# Nanobody recognition of a heterokaryon incompatibility domain

The target is a heterokaryon incompatibility domain-containing protein from Pezizomycotina.

Target sequence: MTTYTLSIVVYGEGDDPNNRSHWAIVFHGAGADRGNLLQVSLIDRDRLWYQFDRRDDIAILSQNSEGYFQVATLTASQRVQAISIISKEPPPRNGRDRCQDWTMNCLIALEAEDLVPPGTSEWINGLVGRSATGLAQAVGGRWIANSR

Starting nanobody, numbered sequentially along the chain: QVQLVESGGGSVQAGGSLRLSCAASGKTDSIFQMGWFRQAPGKEREGVAALDTLAGSTYYADSVKGRFTVSLDNAKNTVYLQMNSLKPEDTALYYCAAINEFRVLTLKASDYDYWGQGTQVTVSA

Here is the predicted structure of the unmutated complex.
């Protein structure tokens, strides 16, 4: 049975509350260094308007990434369903929500469909706003650091 | 926090080529987009090319499409602008710029957070 990992990639240290890390959801095989990245891109800095952005077959770690952490393991069919749900999550347009809030809404939608373990949304909600260093400490063994 | 230093400018005849470099230093992990801008005497600064640092996606002004190529060397934190088939109209002070937020590619100067000092490109007939 082929399985996939759903992880969150963290870009930038994000130790300033007014300049949080950027988060992206990535689907990848166990031990893989490449995956499919699902995220939102800022369109308008003043209005906090975003649009959905998908990058396929991309290195999980880049010059911007601090690391990533594992959230859930999915079957191939669950991965397809999860990607569909994430792709339909409305990007932030309310002038308040940013990429981490959108990521939270994705996880809430996935949990409602039993695609991530019960309690995942509450767990990730406790991580929103933390610096990359704080995230690494909080998620412990799930963290894979960028060793650049 | 981020410093950008351009190099590679000079004088060439029309039809010639130049390659500009922009070395980034400081908190380079916060750079999500690099762009090239140019300003000719008496004109407003205009966007030339942009590149996102995540996947290397690029966007070009219509006036340079097919002639200019922007690329990134992650190991050196350096972005390049390869300029081929140069025209006298390309004569300008060329600036490197960077954005510290993940966003859609843009050639609007007001969206860029960090700027270099510029390097002169002169194309003679």
């Amino acid at each position: 049975m082929t399985t996939y990992t759903l992880s969150i990639v963290v870009y930038g240290e994000g130790d300033d509350p007014n300049n949080r890390s950027h988060w992206a959801i990535v689907f990848h095989g166990a031990g893989a260094d490449r995956g499919n990245l699902l995220q939102v891109s800022l369109i308008d800095r003043d209005r906090l308007w975003y649009q959905f952005d998908r990058r396929d077959d991309i290195a999980i770690l880049s010059q911007n990434s601090e690391g990533y952490f594992q959230v859930a393991t999915l079957t191939a069919s669950q991965r397809v369903q999860a990607i569909s749900i994430i792709s339909k999550e409305p990007p932030p347009r309310n002038g308040r929500d940013r990429c981490q809030d959108w990521t939270m809404n994705c996880l809430i939608a996935l949990e409602a469909e039993d695609l991530v373990p019960p309690g995942t949304s509450e767990w990730i909600n406790g991580l929103v706003g933390r610096s990359a260093t704080g995230l690494a400490q909080a998620v412990g063994g799930r963290w894979i650091a960028n060793s650049r | 926090q981020v410093q950008l230093v351009e190099s590679g400018g000079g004088s060439v005849q029309a039809g010639g080529s130049l390659r500009l470099s922009c070395a980034a230093s400081g908190k380079t992990d916060s750079i999500f987009q690099m762009g090239w801008f140019r300003q000719a005497p008496g004109k407003e600064r205009e966007g030339v090319a942009a590149l996102d640092t995540l996947a290397g996606s690029t966007y070009y002004a219509d006036s340079v499409k097919g002639r200019f190529t922007v690329s990134l060397d992650n190991a050196k934190n350096t972005v390049y602008l390869q300029m081929n088939s140069l025209k006298p109209e390309d004569t300008a002070l060329y600036y490197c710029a960077a954005i510290n937020e993940f966003r859609v590619l843009t050639l609007k100067a007001s969206d860029y957070d960090y700027w270099g000092q510029g390097t002169q490109v002169t194309v003679s007939a």

All structures and outcomes here were computed, and none was measured.

## 1. Positions 100 and 101

With glutamine in place of Asn100 and asparagine in place of Glu101, both in the binder's CDR3, predicted affinity was much lower. Glu101 had formed salt bridges with target Arg45 and Arg98, whereas the shorter, neutral asparagine only grazed target Asn19 and Leu42. Position 100 remained peripheral. Lost contact at 101 was the likelier cause, although the mutations were not tested separately.

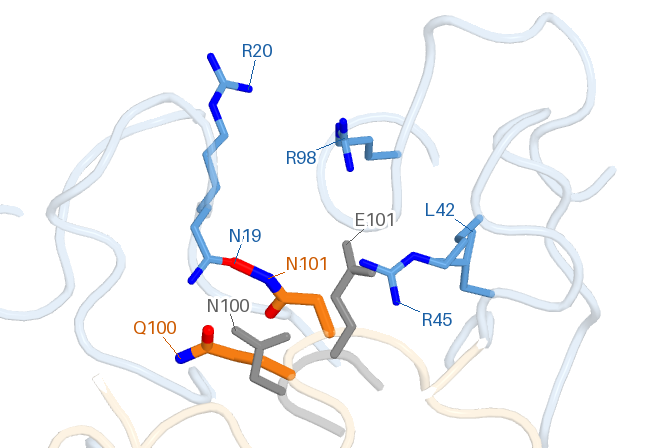
Gln100 and Asn101 near target Asn19, Arg45 and Arg98, with old side chains gray, new ones orange and target residues blue. The close-ups each come from a single predicted structure, whose polar contacts are dashed; some don't hold up in repeat predictions, and the text doesn't count them.

## 2. Position 29

Tyrosine in place of Asp29 in CDR1 left predicted affinity about the same. The backbone hydrogen bond to target Asn64 survived. A salt bridge with target Arg148 disappeared, but so did the proximity of like charges at target Glu66, and the effects may have cancelled. The starting design remained the baseline.

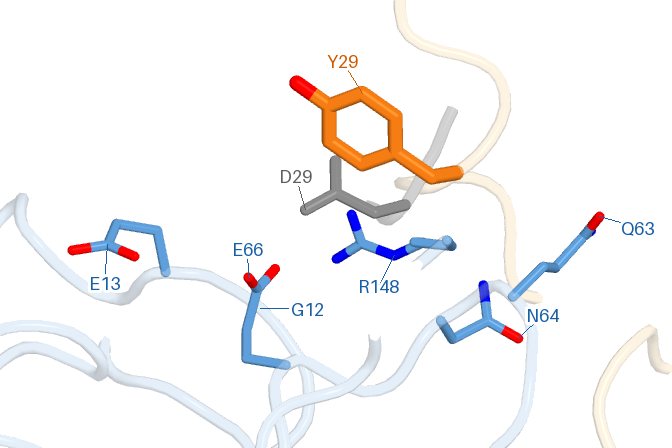
Tyrosine in place of Asp29, near target Asn64, Glu66 and Arg148.

## 3. Positions 99 and 102

Tyrosine in place of Ile99, with serine in place of Phe102, made the nanobody far less likely to bind, by the model. No reliable complex emerged. Ile99 had hardly met the target, but Phe102 had rested against target His22, Gln39, Val40 and Ser41 while sharing a backbone hydrogen bond with Leu42. Serine probably could not cover that surface, though the tyrosine may also have interfered.

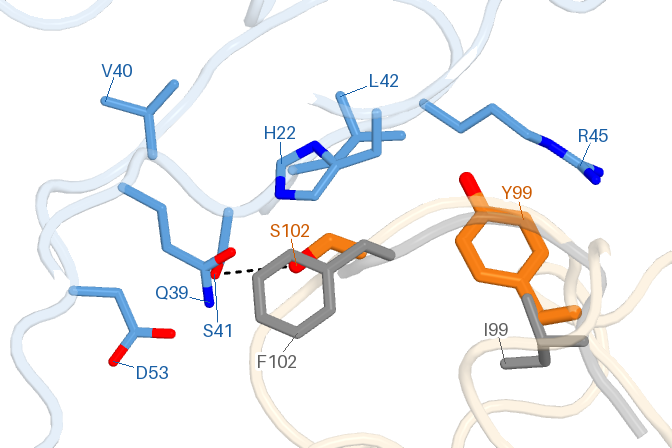
Tyr99 and Ser102, with target His22, Gln39, Val40, Ser41 and Arg45.

## 4. Positions 28 and 104

Glutamine in place of Thr28 and tyrosine in place of Val104 were together computed to be strongly unfavorable. The binder's placement became uncertain. Thr28 had only brushed the target, whereas Val104 had nestled against target Ile43 and Gln51 and bonded backbone to backbone with Leu42. A bulky ring may have crowded that close pairing, but neither mutation was isolated.

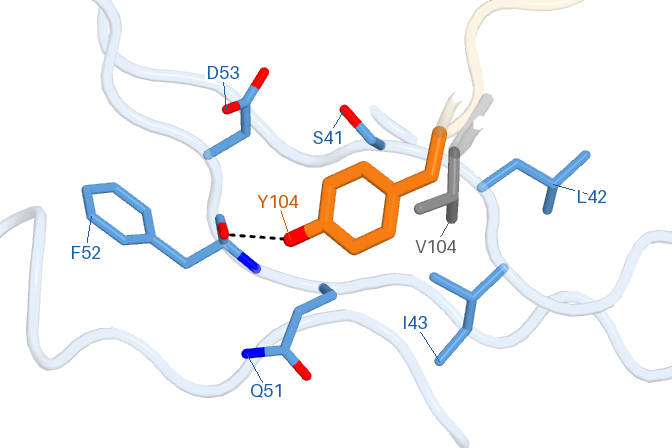
Tyrosine in place of Val104, near target Leu42, Ile43 and Gln51.

## 5. Position 32

Serine in place of Phe32 in CDR1 was expected to reduce affinity sharply. The ring had lain against target Tyr11 and Asn64, while serine scarcely reached Asn64. Binder Phe102 picked up contact with Tyr11 but lost Gln39 and Val40, suggesting that Phe32 had also supported the neighboring loop's fit.

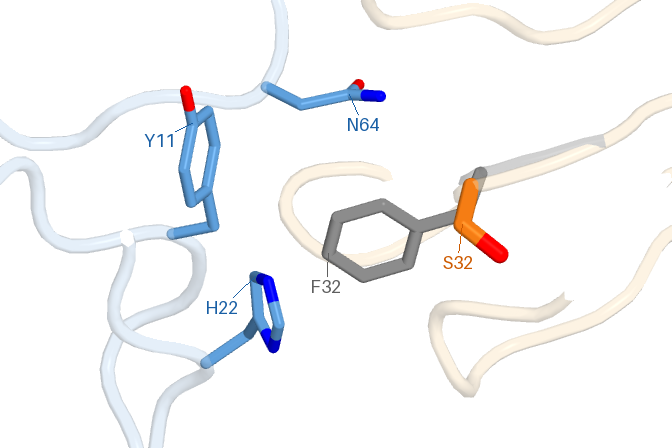
Serine in place of Phe32, beside target Tyr11, His22 and Asn64.

## 6. Position 52

Predicted affinity was far lower with tyrosine in place of Asp52 in CDR2. The aspartate had formed a salt bridge with target Arg55, and without it the model found no convincing arrangement. Lost charge, added bulk or both could have been responsible.

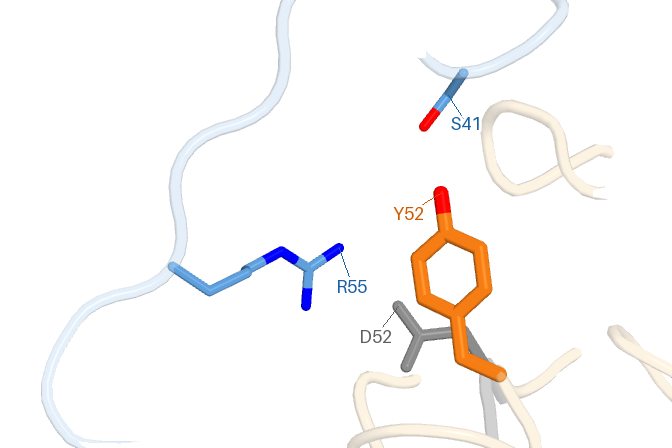
Tyrosine in place of Asp52, near target Ser41 and Arg55.

## 7. Position 55

Aspartate in place of Ala55 in CDR2 was computed to be favorable. It preserved alanine's contact with target Arg55 and added a salt bridge, while binder Leu54 gained contact with target Ile58. A second carboxylate apparently suited the arginine, whose broad guanidinium group can serve several partners. This variant became the baseline.

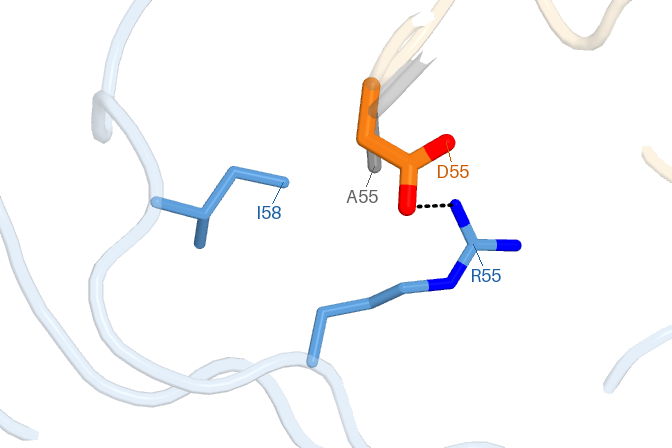
Aspartate in place of Ala55, beside target Arg55 and Ile58.

## 8. Positions 31 and 53

Valine in place of Ile31 and lysine in place of Thr53 had little effect on predicted affinity. Position 31 bonded to target Asn64 through its backbone, which valine preserved. Lysine exchanged threonine's hydrogen bond to Asn64 for one to target Gln63, seemingly an even trade. Neither mutation was kept.

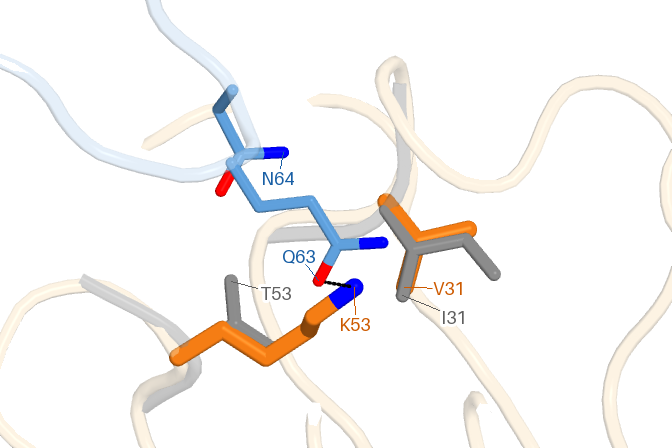
Val31 and Lys53 beside target Gln63 and Asn64.

## 9. Positions 52 and 103

The variant with asparagine in place of Asp52 and lysine in place of Arg103 was much less likely to bind, by the model. Lysine reproduced arginine's contact with target Leu42 and its hydrogen bond to the Ile43 backbone. Asparagine lost the salt bridge with target Arg55 and found no lasting substitute. Since asparagine matches aspartate in size, this pointed to charge at 52, without excluding an effect of lysine.

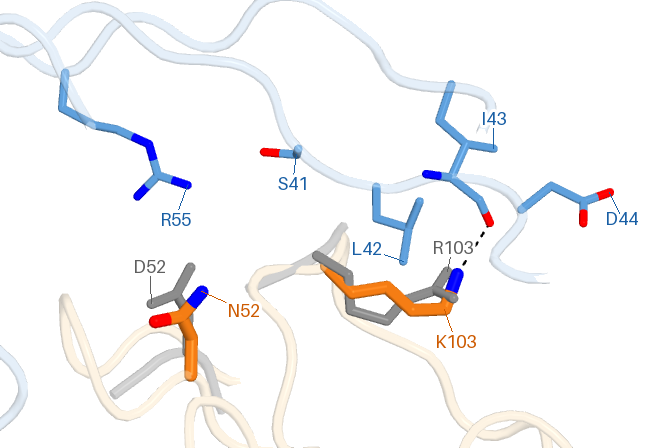
Asn52 and Lys103, with target Leu42, Ile43 and Arg55.

## 10. Positions 54 and 102

Aspartate in place of Leu54, combined with proline in place of Phe102, was expected to reduce affinity greatly. The complex was no longer well defined. Leu54 had offered a nonpolar surface to target Tyr11 and Ile58, and Phe102 had covered target His22 and Gln39 through Ser41. Burying a charge or replacing the ring with a backbone-constraining proline could each have been costly.

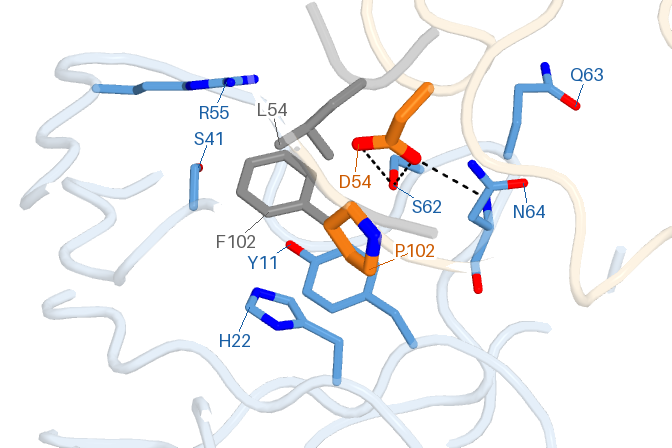
Asp54 and Pro102, with target Tyr11, His22 and Ser41.

## 11. Position 101

With isoleucine in place of Glu101, predicted affinity was essentially unchanged. In this baseline, glutamate touched target Leu42 and formed a salt bridge with Arg45. Isoleucine lay against both, so nonpolar contact apparently compensated for the charge. The asparagine in the first variant had supplied neither kind of interaction well. Glu101 was retained.

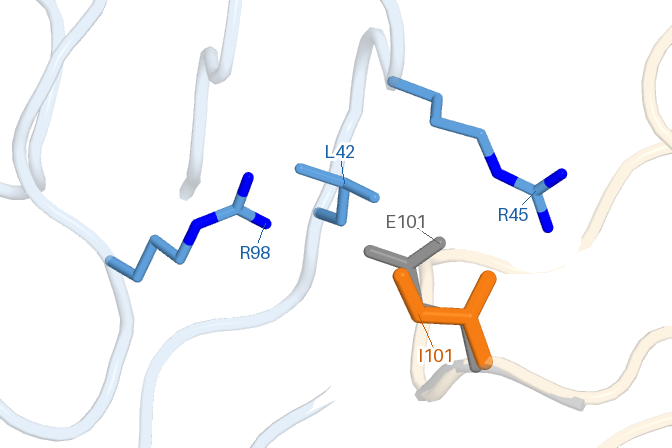
Isoleucine in place of Glu101, near target Leu42, Arg45 and Arg98.

## 12. Position 54

Arginine in place of Leu54 was computed to be highly unfavorable. It kept contact with target Tyr11 and gained a hydrogen bond to Gln39, but lost Ile58 and brought positive charge close to target Arg55. Repulsion and poorer packing probably outweighed the new bond.

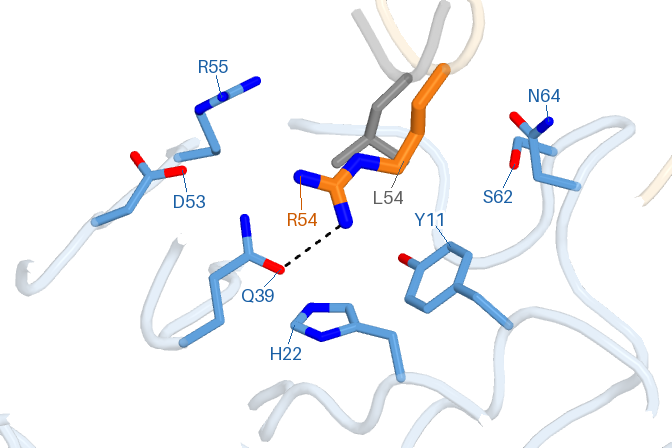
Arginine in place of Leu54, near target Tyr11, Gln39 and Arg55.

## 13. Position 55

Arginine in place of Asp55 gave a much lower predicted affinity. The salt bridge with target Arg55 gave way to two neighboring positive charges, and binder Leu54 lost contact with target Ile58. The ranking of aspartate above alanine above arginine was consistent with charge complementarity.

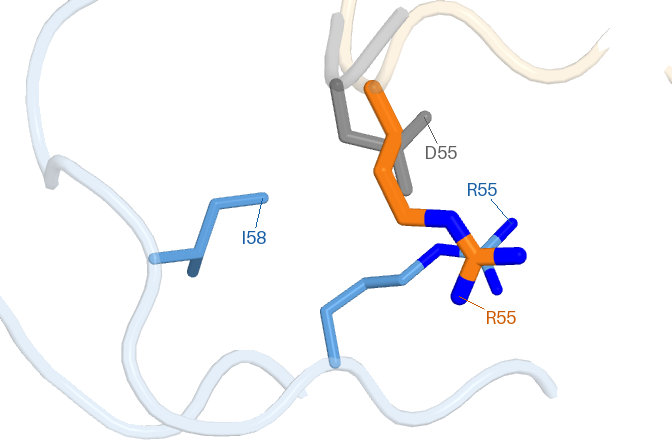
Arginine in place of binder Asp55, near target Arg55 and Ile58.

## 14. Positions 52 and 103

Glutamate in place of Asp52, together with methionine in place of Arg103, was expected to enhance affinity. Glutamate maintained the salt bridge with target Arg55. Methionine gave up the hydrogen bond to target Ile43 but lay against both Leu42 and Arg45, and binder Glu101 and Asp111 also settled against Arg45. A flexible, uncharged side chain may have suited this basic patch, although the gain could not be assigned to either mutation alone. Both entered the baseline.

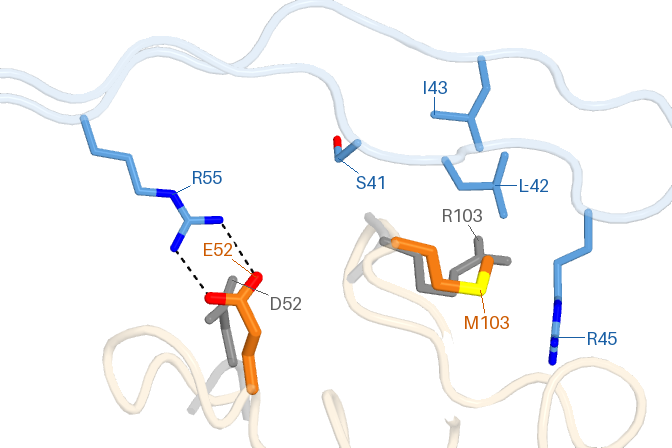
Glu52 and Met103, with target Leu42, Arg45 and Arg55.

## 15. Position 103

By the model, proline in place of Met103 made binding far less likely. No dependable docking position remained. Proline lacked methionine's reach toward target Leu42 and Arg45, and may have distorted the backbone between Phe102 and Val104, the binder residues that paired with Leu42.

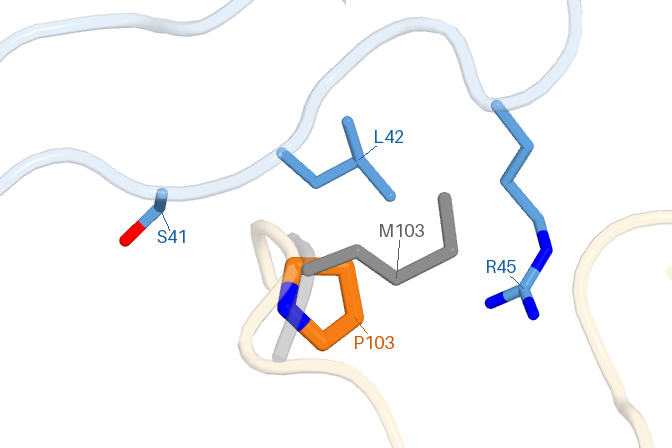
Proline in place of Met103, near target Ser41, Leu42 and Arg45.

## The resulting design

Variant 14 was the best overall, carrying Glu52, Asp55 and Met103. Its predicted affinity was much higher than that of the starting nanobody, and its interface was modelled with confidence.

Final sequence: QVQLVESGGGSVQAGGSLRLSCAASGKTDSIFQMGWFRQAPGKEREGVAALETLDGSTYYADSVKGRFTVSLDNAKNTVYLQMNSLKPEDTALYYCAAINEFMVLTLKASDYDYWGQGTQVTVSA

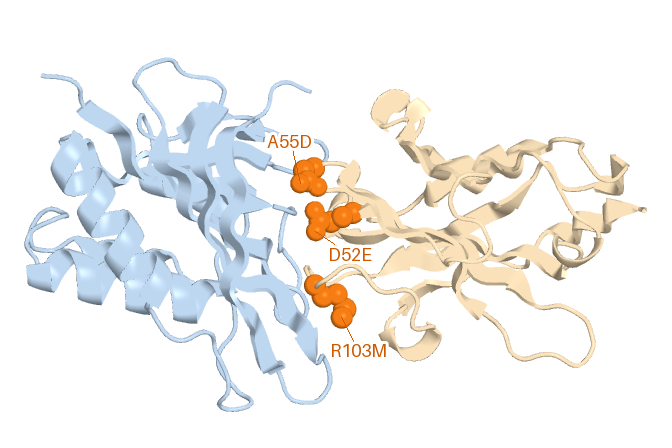
The final complex, with the target pale blue, the binder pale orange and side chains differing from the start as orange spheres.

## What the predictions favored

The predictions favored a CDR3 running alongside the target strand at Leu42, with backbone hydrogen bonds from binder positions 102 and 104. That segment fared best with an aromatic ring at 102, methionine at 103 and compact valine at 104, although evidence for 102 and 104 came only from paired mutations. Position 101 accepted either an acid or a nonpolar side chain able to reach target Arg45.

Around target Tyr11, the preferred binder residues were hydrophobic: phenylalanine at 32 and leucine at 54. Target Arg55 was best met by acids at both 52 and 55. Binder positions 29, 31 and 53 tolerated the mutations tried.

The features to avoid were positive charge at 54 or 55, loss of the acid at 52, small polar replacements for either phenylalanine, and proline within the paired stretch of CDR3.